Mutating a minibinder against a bacterial DUF1801 domain-containing protein

The target was a bacterial DUF1801 domain-containing protein.

Target sequence: MPMWSSAMVDSVEEFLDDYAPEVRALALGLRALVRKVVPDAAEKLHRPWRTIAYGRTRKFCAIAPHQAWVNLQFHNGATLEDPTGLLEGTGKSMRHVKVTTLADLEDERVATLLRQAAEGAA

Starting binder sequence: QTIEEIEAEAAEVFGDGEEEIDNYEEFAMDLAEEYDASSLSEEILSKYSRPGIVVLRLLYQRLLEAAEDEEDRAEAEMLKKIIEQLEEYRRRQ

In silico complex, binder last:
């Protein structure tokens, strides 16, 4: 077993290799955004759910790539302040933001939702 | 029943309706992660039809095949209990 190699592949990047380049770019962009907004979040690749999950004392968001878009899921999304109605979904507590373009990553409302979710999971 | 067979059934039921599939997957995540009920209410059971059960079976099989820790296994067990209740409710209709 090699002890260490600079060529070792990030498991999240390997997981995303199965998706179209546009979807991969959106998912990696969201990953960078979560890391920027919530640098202490623990990251876990949930292969069975096909998500990249983030948590502090509990899970608060996840990146869920699909064929042509990526959802940023909020586990307690029903509790978040969302005055402009950015959140979608019909679950009991889970909601998501549907991300279809790189420009969506620059929407300050996404960062605001991330901060709220992370504060609720502190 | 294989994952491929369940996926084909879901595609037959939903066609190109990926958003509807998304909604059932989010429902499954809510139930598997947050729901601690050994018995679902009829209100909840009546919301979810045969198409929803198909998606839940798909997720259950994926979770069984890819479970990596005790949390994954607990989620699978909860999902199994939910599927059983939905199938029983449907059988009574």
């Amino acid at each position: 077993m090699p002890m260490w190699s600079s060529a070792m592949v990030d498991s999240v990047e390997e997981f995303l290799d199965d998706y179209a380049p546009e979807v991969r770019a959106l998912a990696l962009g969201l990953r960078a955004l979560v890391r920027k907004v919530v640098p202490d979040a623990a990251e876990k690749l949930h292969r069975p759910w096909r998500t990249i999950a983030y948590g502090r004392t509990r899970k608060f968001c996840a990146i869920a790539p699909h064929q042509a878009w990526v959802n940023l899921q909020f586990h307690n999304g029903a509790t978040l302040e969302d005055p402009t109605g950015l959140l979608e979904g019909t679950g009991k507590s889970m909601r998501h933001v549907k991300v279809t373009t790189l420009a969506d990553l620059e929407d300050e409302r996404v960062a605001t939702l991330l901060r709220q979710a992370a504060e609720g999971a502190a | 029943q294989t994952i491929e067979e369940i996926e084909a059934e879901a595609a037959e039921v939903f066609g190109d309706g990926e958003e509807e599939i998304d909604n059932y997957e989010e429902f499954a995540m809510d139930l598997a992660e947050e729901y601690d009920a050994s018995s679902l209410s009829e209100e909840i059971l009546s919301k979810y039809s045969r198409p929803g059960i198909v998606v839940l079976r798909l997720l259950y099989q994926r979770l069984l095949e890819a479970a990596e820790d005790e949390e994954d296994r607990a989620e699978a067990e909860m999902l199994k209990k939910i599927i059983e209740q939905l199938e029983e409710y449907r059988r009574r209709q």

All structures, and all verdicts on whether a mutation strengthened, weakened or preserved binding, were computed rather than measured.

Step 1 was E68->M, in the binder's loop between helices 4 and 5. The variant's predicted affinity sank below the running best, then the starting design. Neither could be placed reliably on the target, so no contact explained the cost of trading a charge for a hydrophobic side chain.

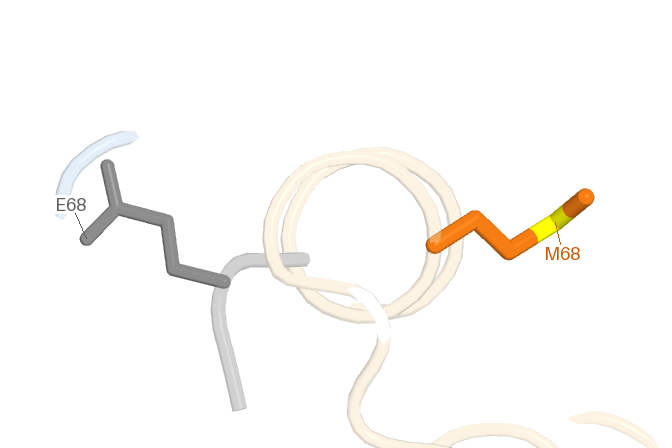
E68->M with the old binder laid onto the new pose, old side chain gray and new orange; target residues, blue elsewhere, are too distant to be drawn. Here and below, any dashes link polar atoms that lie close in one sampled model; some don't hold up in repeat predictions, and the text doesn't count them.

Step 2, D69->E, lengthened the neighboring loop acid by one carbon. Taken on its own, it appeared to disfavor binding in the model. The binder still lacked a dependable pose, leaving the cause unclear.

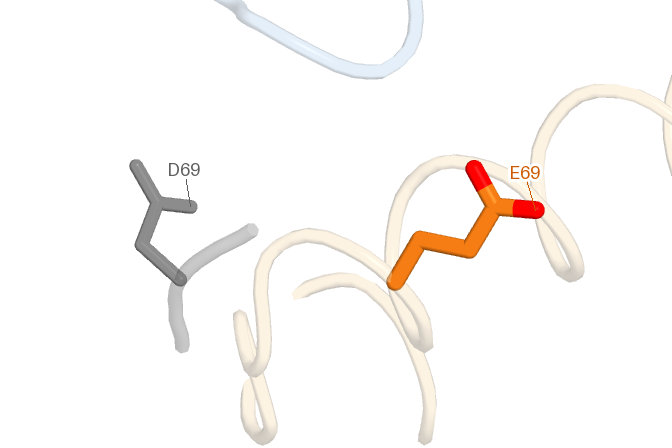
D69->E with the old binder laid onto the new pose and no target residue near enough to draw.

Step 3 was A66->I, in binder helix 4. If I had to sum up the prediction in a word, it was worse. The larger, branched side chain brought no settled interface, and the starting design stayed.

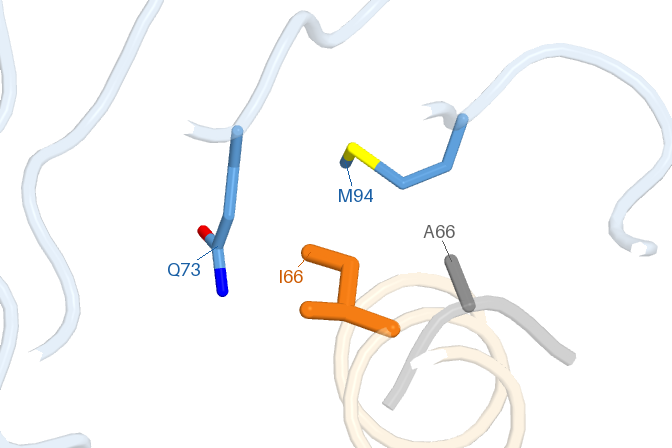
A66->I near target Q73 and M94, with the old binder laid onto the new pose.

Step 4 was E75->Q, in binder helix 5. The variant's predicted affinity rose far above the running best. A well-defined complex emerged, with binder Q75 lying against target W49 and hydrogen bonding to it. Glutamine keeps glutamate's reach without its charge, so it was plausibly easier to bury beside an indole ring. I carried E75->Q forward.

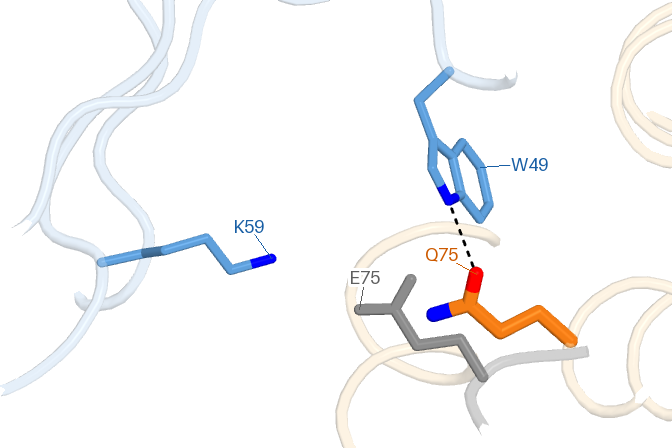
E75->Q with target W49 and K59.

Step 5 was M29->H, in binder helix 2. By itself, it was predicted to disfavor binding. Methionine had touched target W49, Q73 and M94, whereas histidine lost Q73, and binder A28 also came away from W49. A new salt bridge from binder E19 to target K98 did not rescue the variant. A flexible, nonpolar chain probably fitted this patch better than a polar ring.

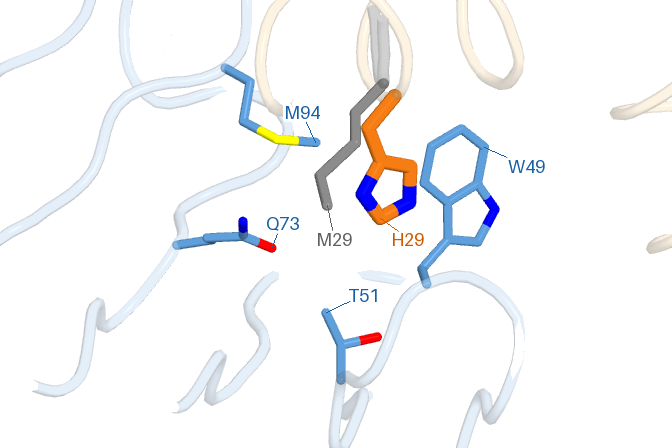
M29->H with target W49, T51, Q73 and M94.

Step 6 was L59->F, in binder helix 4. In short, the prediction was much worse. Leucine had made no consistent target contact, yet with phenylalanine the complex became uncertain. Lost contacts at that position could not explain this, though the ring may have disturbed the binder's own packing.

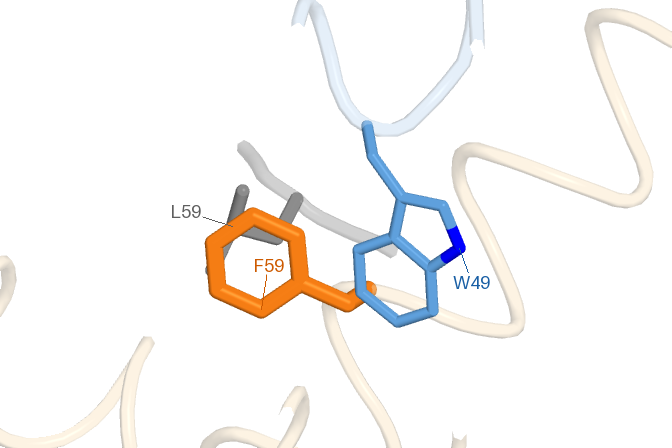
L59->F beside target W49.

Step 7 combined E26->I and M29->H in binder helix 2. The variant's modelled affinity fell far below the running best. I26 still rested on target M94 and H96 but gave up the hydrogen bond to H96, and H29 again lost target Q73. Among other shifts, binder D30 stopped packing against target K92. Since M29->H alone had cost less, E26->I seemed to add a penalty in this particular combination.

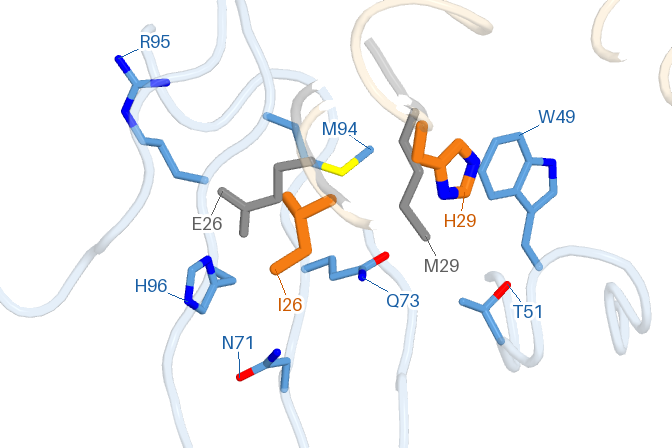
E26->I and M29->H with target residues including W49, Q73, M94 and H96.

Step 8 was D22->A, also in helix 2. Taken on its own, it appeared to favor binding in the model. Aspartate had hydrogen bonded to target N71 and H96, while alanine settled against target H66 and W69. Binder E18 gained contact with target Q67 and binder E19 with W69, although binder E25 lost its hydrogen bond to H66. I inferred that a small, uncharged side chain let this end of the helix sit better against the aromatic rings. D22->A joined E75->Q in the running best.

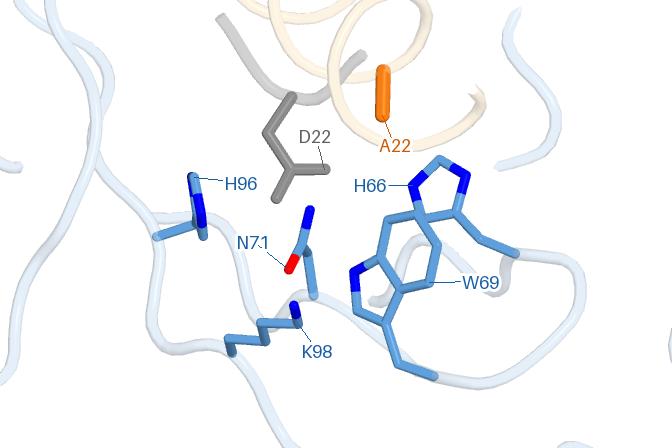
D22->A with target H66, W69, N71, H96 and K98.

Step 9 was E71->H, in binder helix 5. Put briefly, the computed result was far worse. Glutamate had formed salt bridges with target K44 and K59, and with histidine the binder had no reliable placement. A mostly neutral ring was probably a poor partner for those lysines.

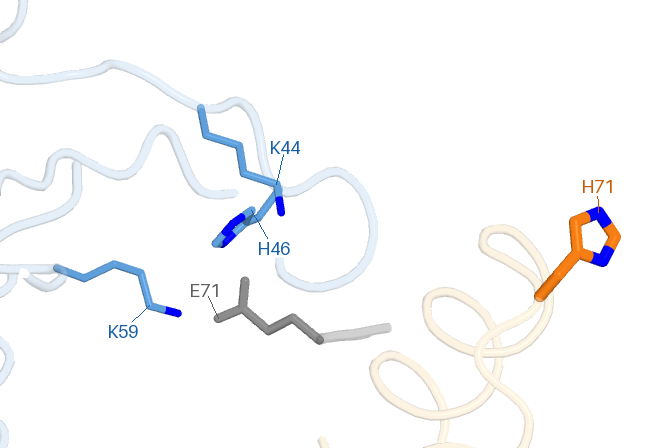
E71->H laid onto the earlier design's pose, with target K44, H46 and K59.

Step 10 paired E71->D with Q75->M in the same helix. Predicted affinity sank far below the running best, and the pose became uncertain. Aspartate kept the charge but had less reach toward target K44 and K59, while methionine lacked the amide that had bonded to target W49. Either change could have been responsible.

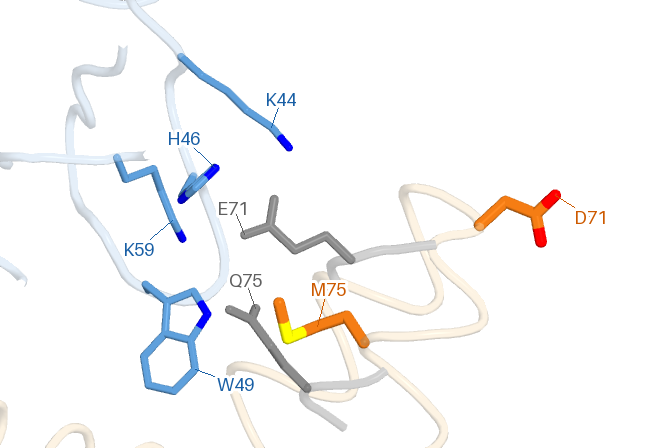
Q75->M and E71->D laid onto the earlier design's pose, with target K44, H46, W49 and K59.

Step 11 introduced L59->Y in helix 4 and L79->Y in helix 5. Together, they were predicted to disfavor binding strongly. Binder L59 by now lay against target W49, and binder L79 only grazed it. With the tyrosines no clear complex formed, perhaps because the bulky, polar rings crowded the helices around W49. I could not separate their effects.

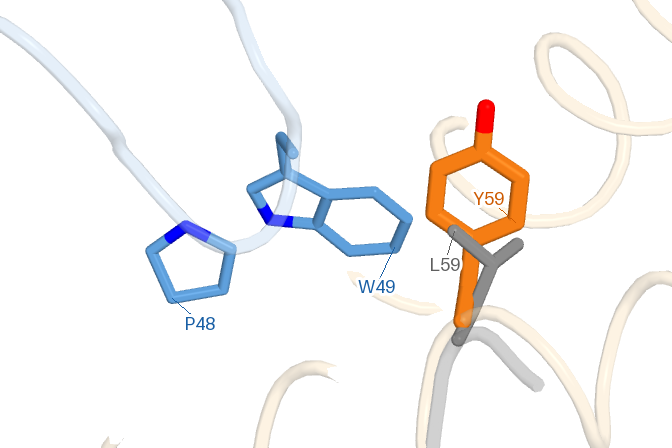
L59->Y with target P48 and W49.

Step 12 tried D69->E again, on the updated running best. My summary of the prediction was much worse. The loop aspartate had made a salt bridge with target K44, and glutamate left the binder without a dependable pose. Charge was unchanged, which pointed to side-chain length or the shape of the loop.

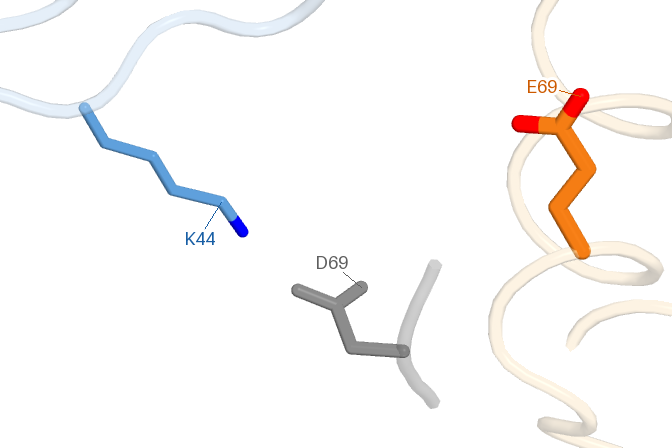
D69->E laid onto the earlier design's pose, with target K44.

Step 13 was A28->L, in binder helix 2. The variant's expected affinity dropped far below the running best. Leucine, like alanine, merely brushed target W49. Binder K47 lost its hydrogen bond to target T90, while binder M29 reached target T51 and binder E68 paired with target R47. These shifts did not readily explain so large a drop.

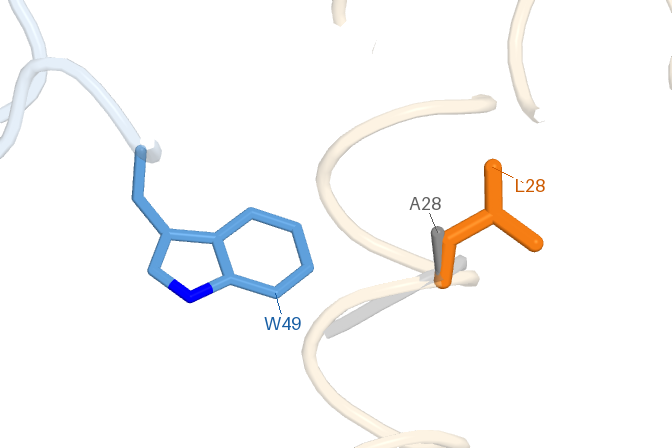
A28->L beside target W49.

Step 14 combined A28->I in helix 2 with E71->N in helix 5. As a pair, they appeared to disfavor binding heavily in the model, and no trustworthy pose remained. Asparagine could not keep the salt bridges to target K44 and K59, and isoleucine added bulk near target W49. Both positions had fared badly under single mutations, so I blamed neither alone.

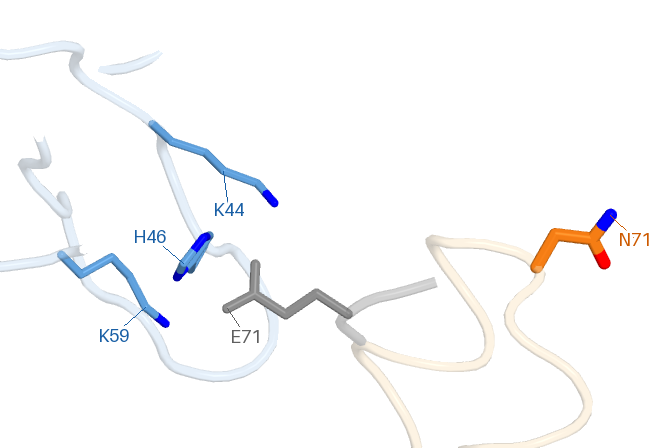
E71->N laid onto the earlier design's pose, with target K44, H46 and K59.

Step 15 was E26->T, in binder helix 2. In a word, the prediction was worse. Threonine still touched target M94 but lost both the packing and the hydrogen bond with target H96, probably because it was too short. A new salt bridge from binder E68 to target R47 did not compensate.

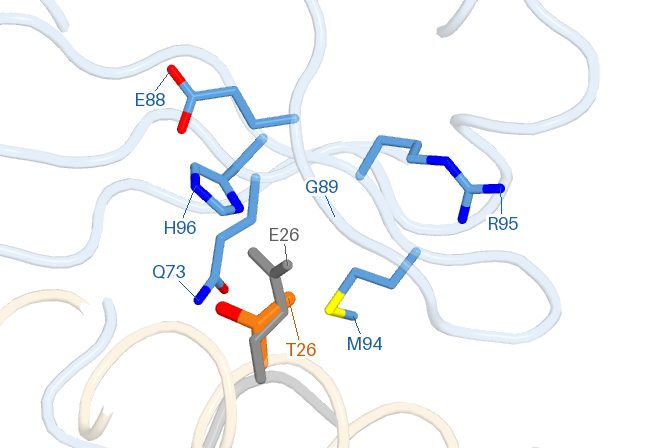
E26->T with target residues including Q73, M94, R95 and H96.

Step 16 brought E18->Q in helix 2 and A66->E in helix 4. The variant's predicted affinity rose above the running best. Binder A66 had touched target P48, whereas E66 formed a salt bridge with target R50. Binder Q18 kept target W69 but lost glutamate's contacts with H66 and Q67, including a hydrogen bond to the Q67 backbone. The new charge pair was a plausible source of the gain, but neither mutation was tested alone. I carried both forward.

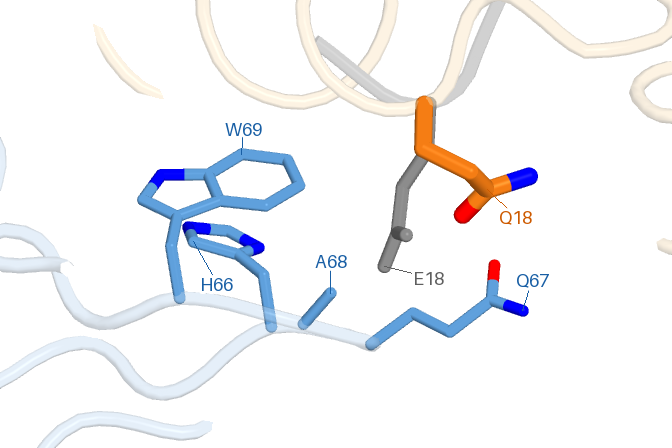
E18->Q with target H66, Q67, A68 and W69.

Step 17 repeated L59->F on this new running best. Taken on its own, it was predicted to disfavor binding, though less severely than in step 6. Phenylalanine touched target P48 as well as W49, but binder A22 lost target W69, and binder F27 and D30 lost target G91. Extra bulk on helix 4 may have nudged helix 2 out of place.

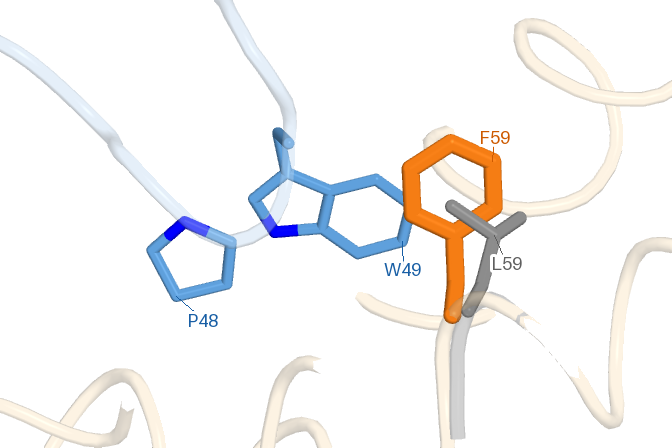
L59->F with target P48 and W49.

Step 18 was E26->I alone, in helix 2. If I had to give the prediction one word, it was neutral, and the running best stayed. Isoleucine kept the packing against target M94 and H96 and added Q73. The hydrogen bond to H96 went, as did that between binder K47 and target T90. Set beside threonine, this suggested that reaching H96 mattered more than bonding to it. The added penalty in step 7 may have depended on H29 or on the earlier background.

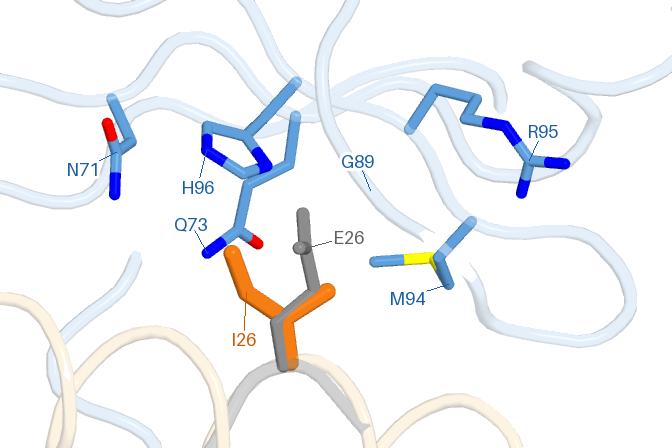
E26->I with target residues including Q73, M94 and H96.

The best design overall came from step 16 and carried E18->Q, D22->A, A66->E and E75->Q. Its predicted binding was far better than that of the start, with a confidently modelled interface.

Final binder sequence: QTIEEIEAEAAEVFGDGQEEIANYEEFAMDLAEEYDASSLSEEILSKYSRPGIVVLRLLYQRLLEEAEDEEDRAQAEMLKKIIEQLEEYRRRQ

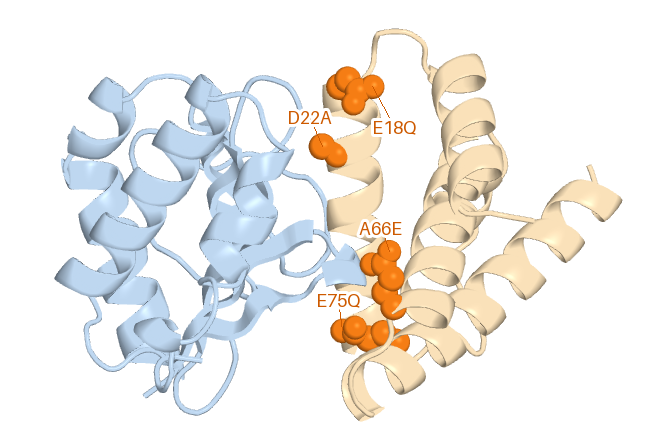
The final complex, with the target pale blue, the binder pale orange and side chains that differ from the start as orange spheres.

The predictions favored a binder that surrounded target W49 with closely fitting side chains. Binder A28, M29, A32, L59 and L63 supplied the nonpolar surface, and Q75, the mutation with the largest gain, added a neutral hydrogen bond partner. They argued against a negative charge at binder position 75, histidine at 29, a larger residue at 28 and aromatic rings at 59.

Beside that patch, they favored acids of the appropriate length facing the target's positive charges: binder D69 with target K44, E71 with K44 and K59, and probably E66 with R50. Lengthening D69 was costly, as was every variant that replaced E71. Binder E19, E33 and E34 also paired with target K98, K59 and K92 respectively, and binder D30 hydrogen bonded to the target backbone from K92 to M94, though these positions were never mutated.

Along helix 2, the predictions preferred alanine to aspartate at binder position 22, against target H66 and W69. At position 26 they disfavored the short threonine and favored a side chain able to span target M94 and H96, which both glutamate and isoleucine did.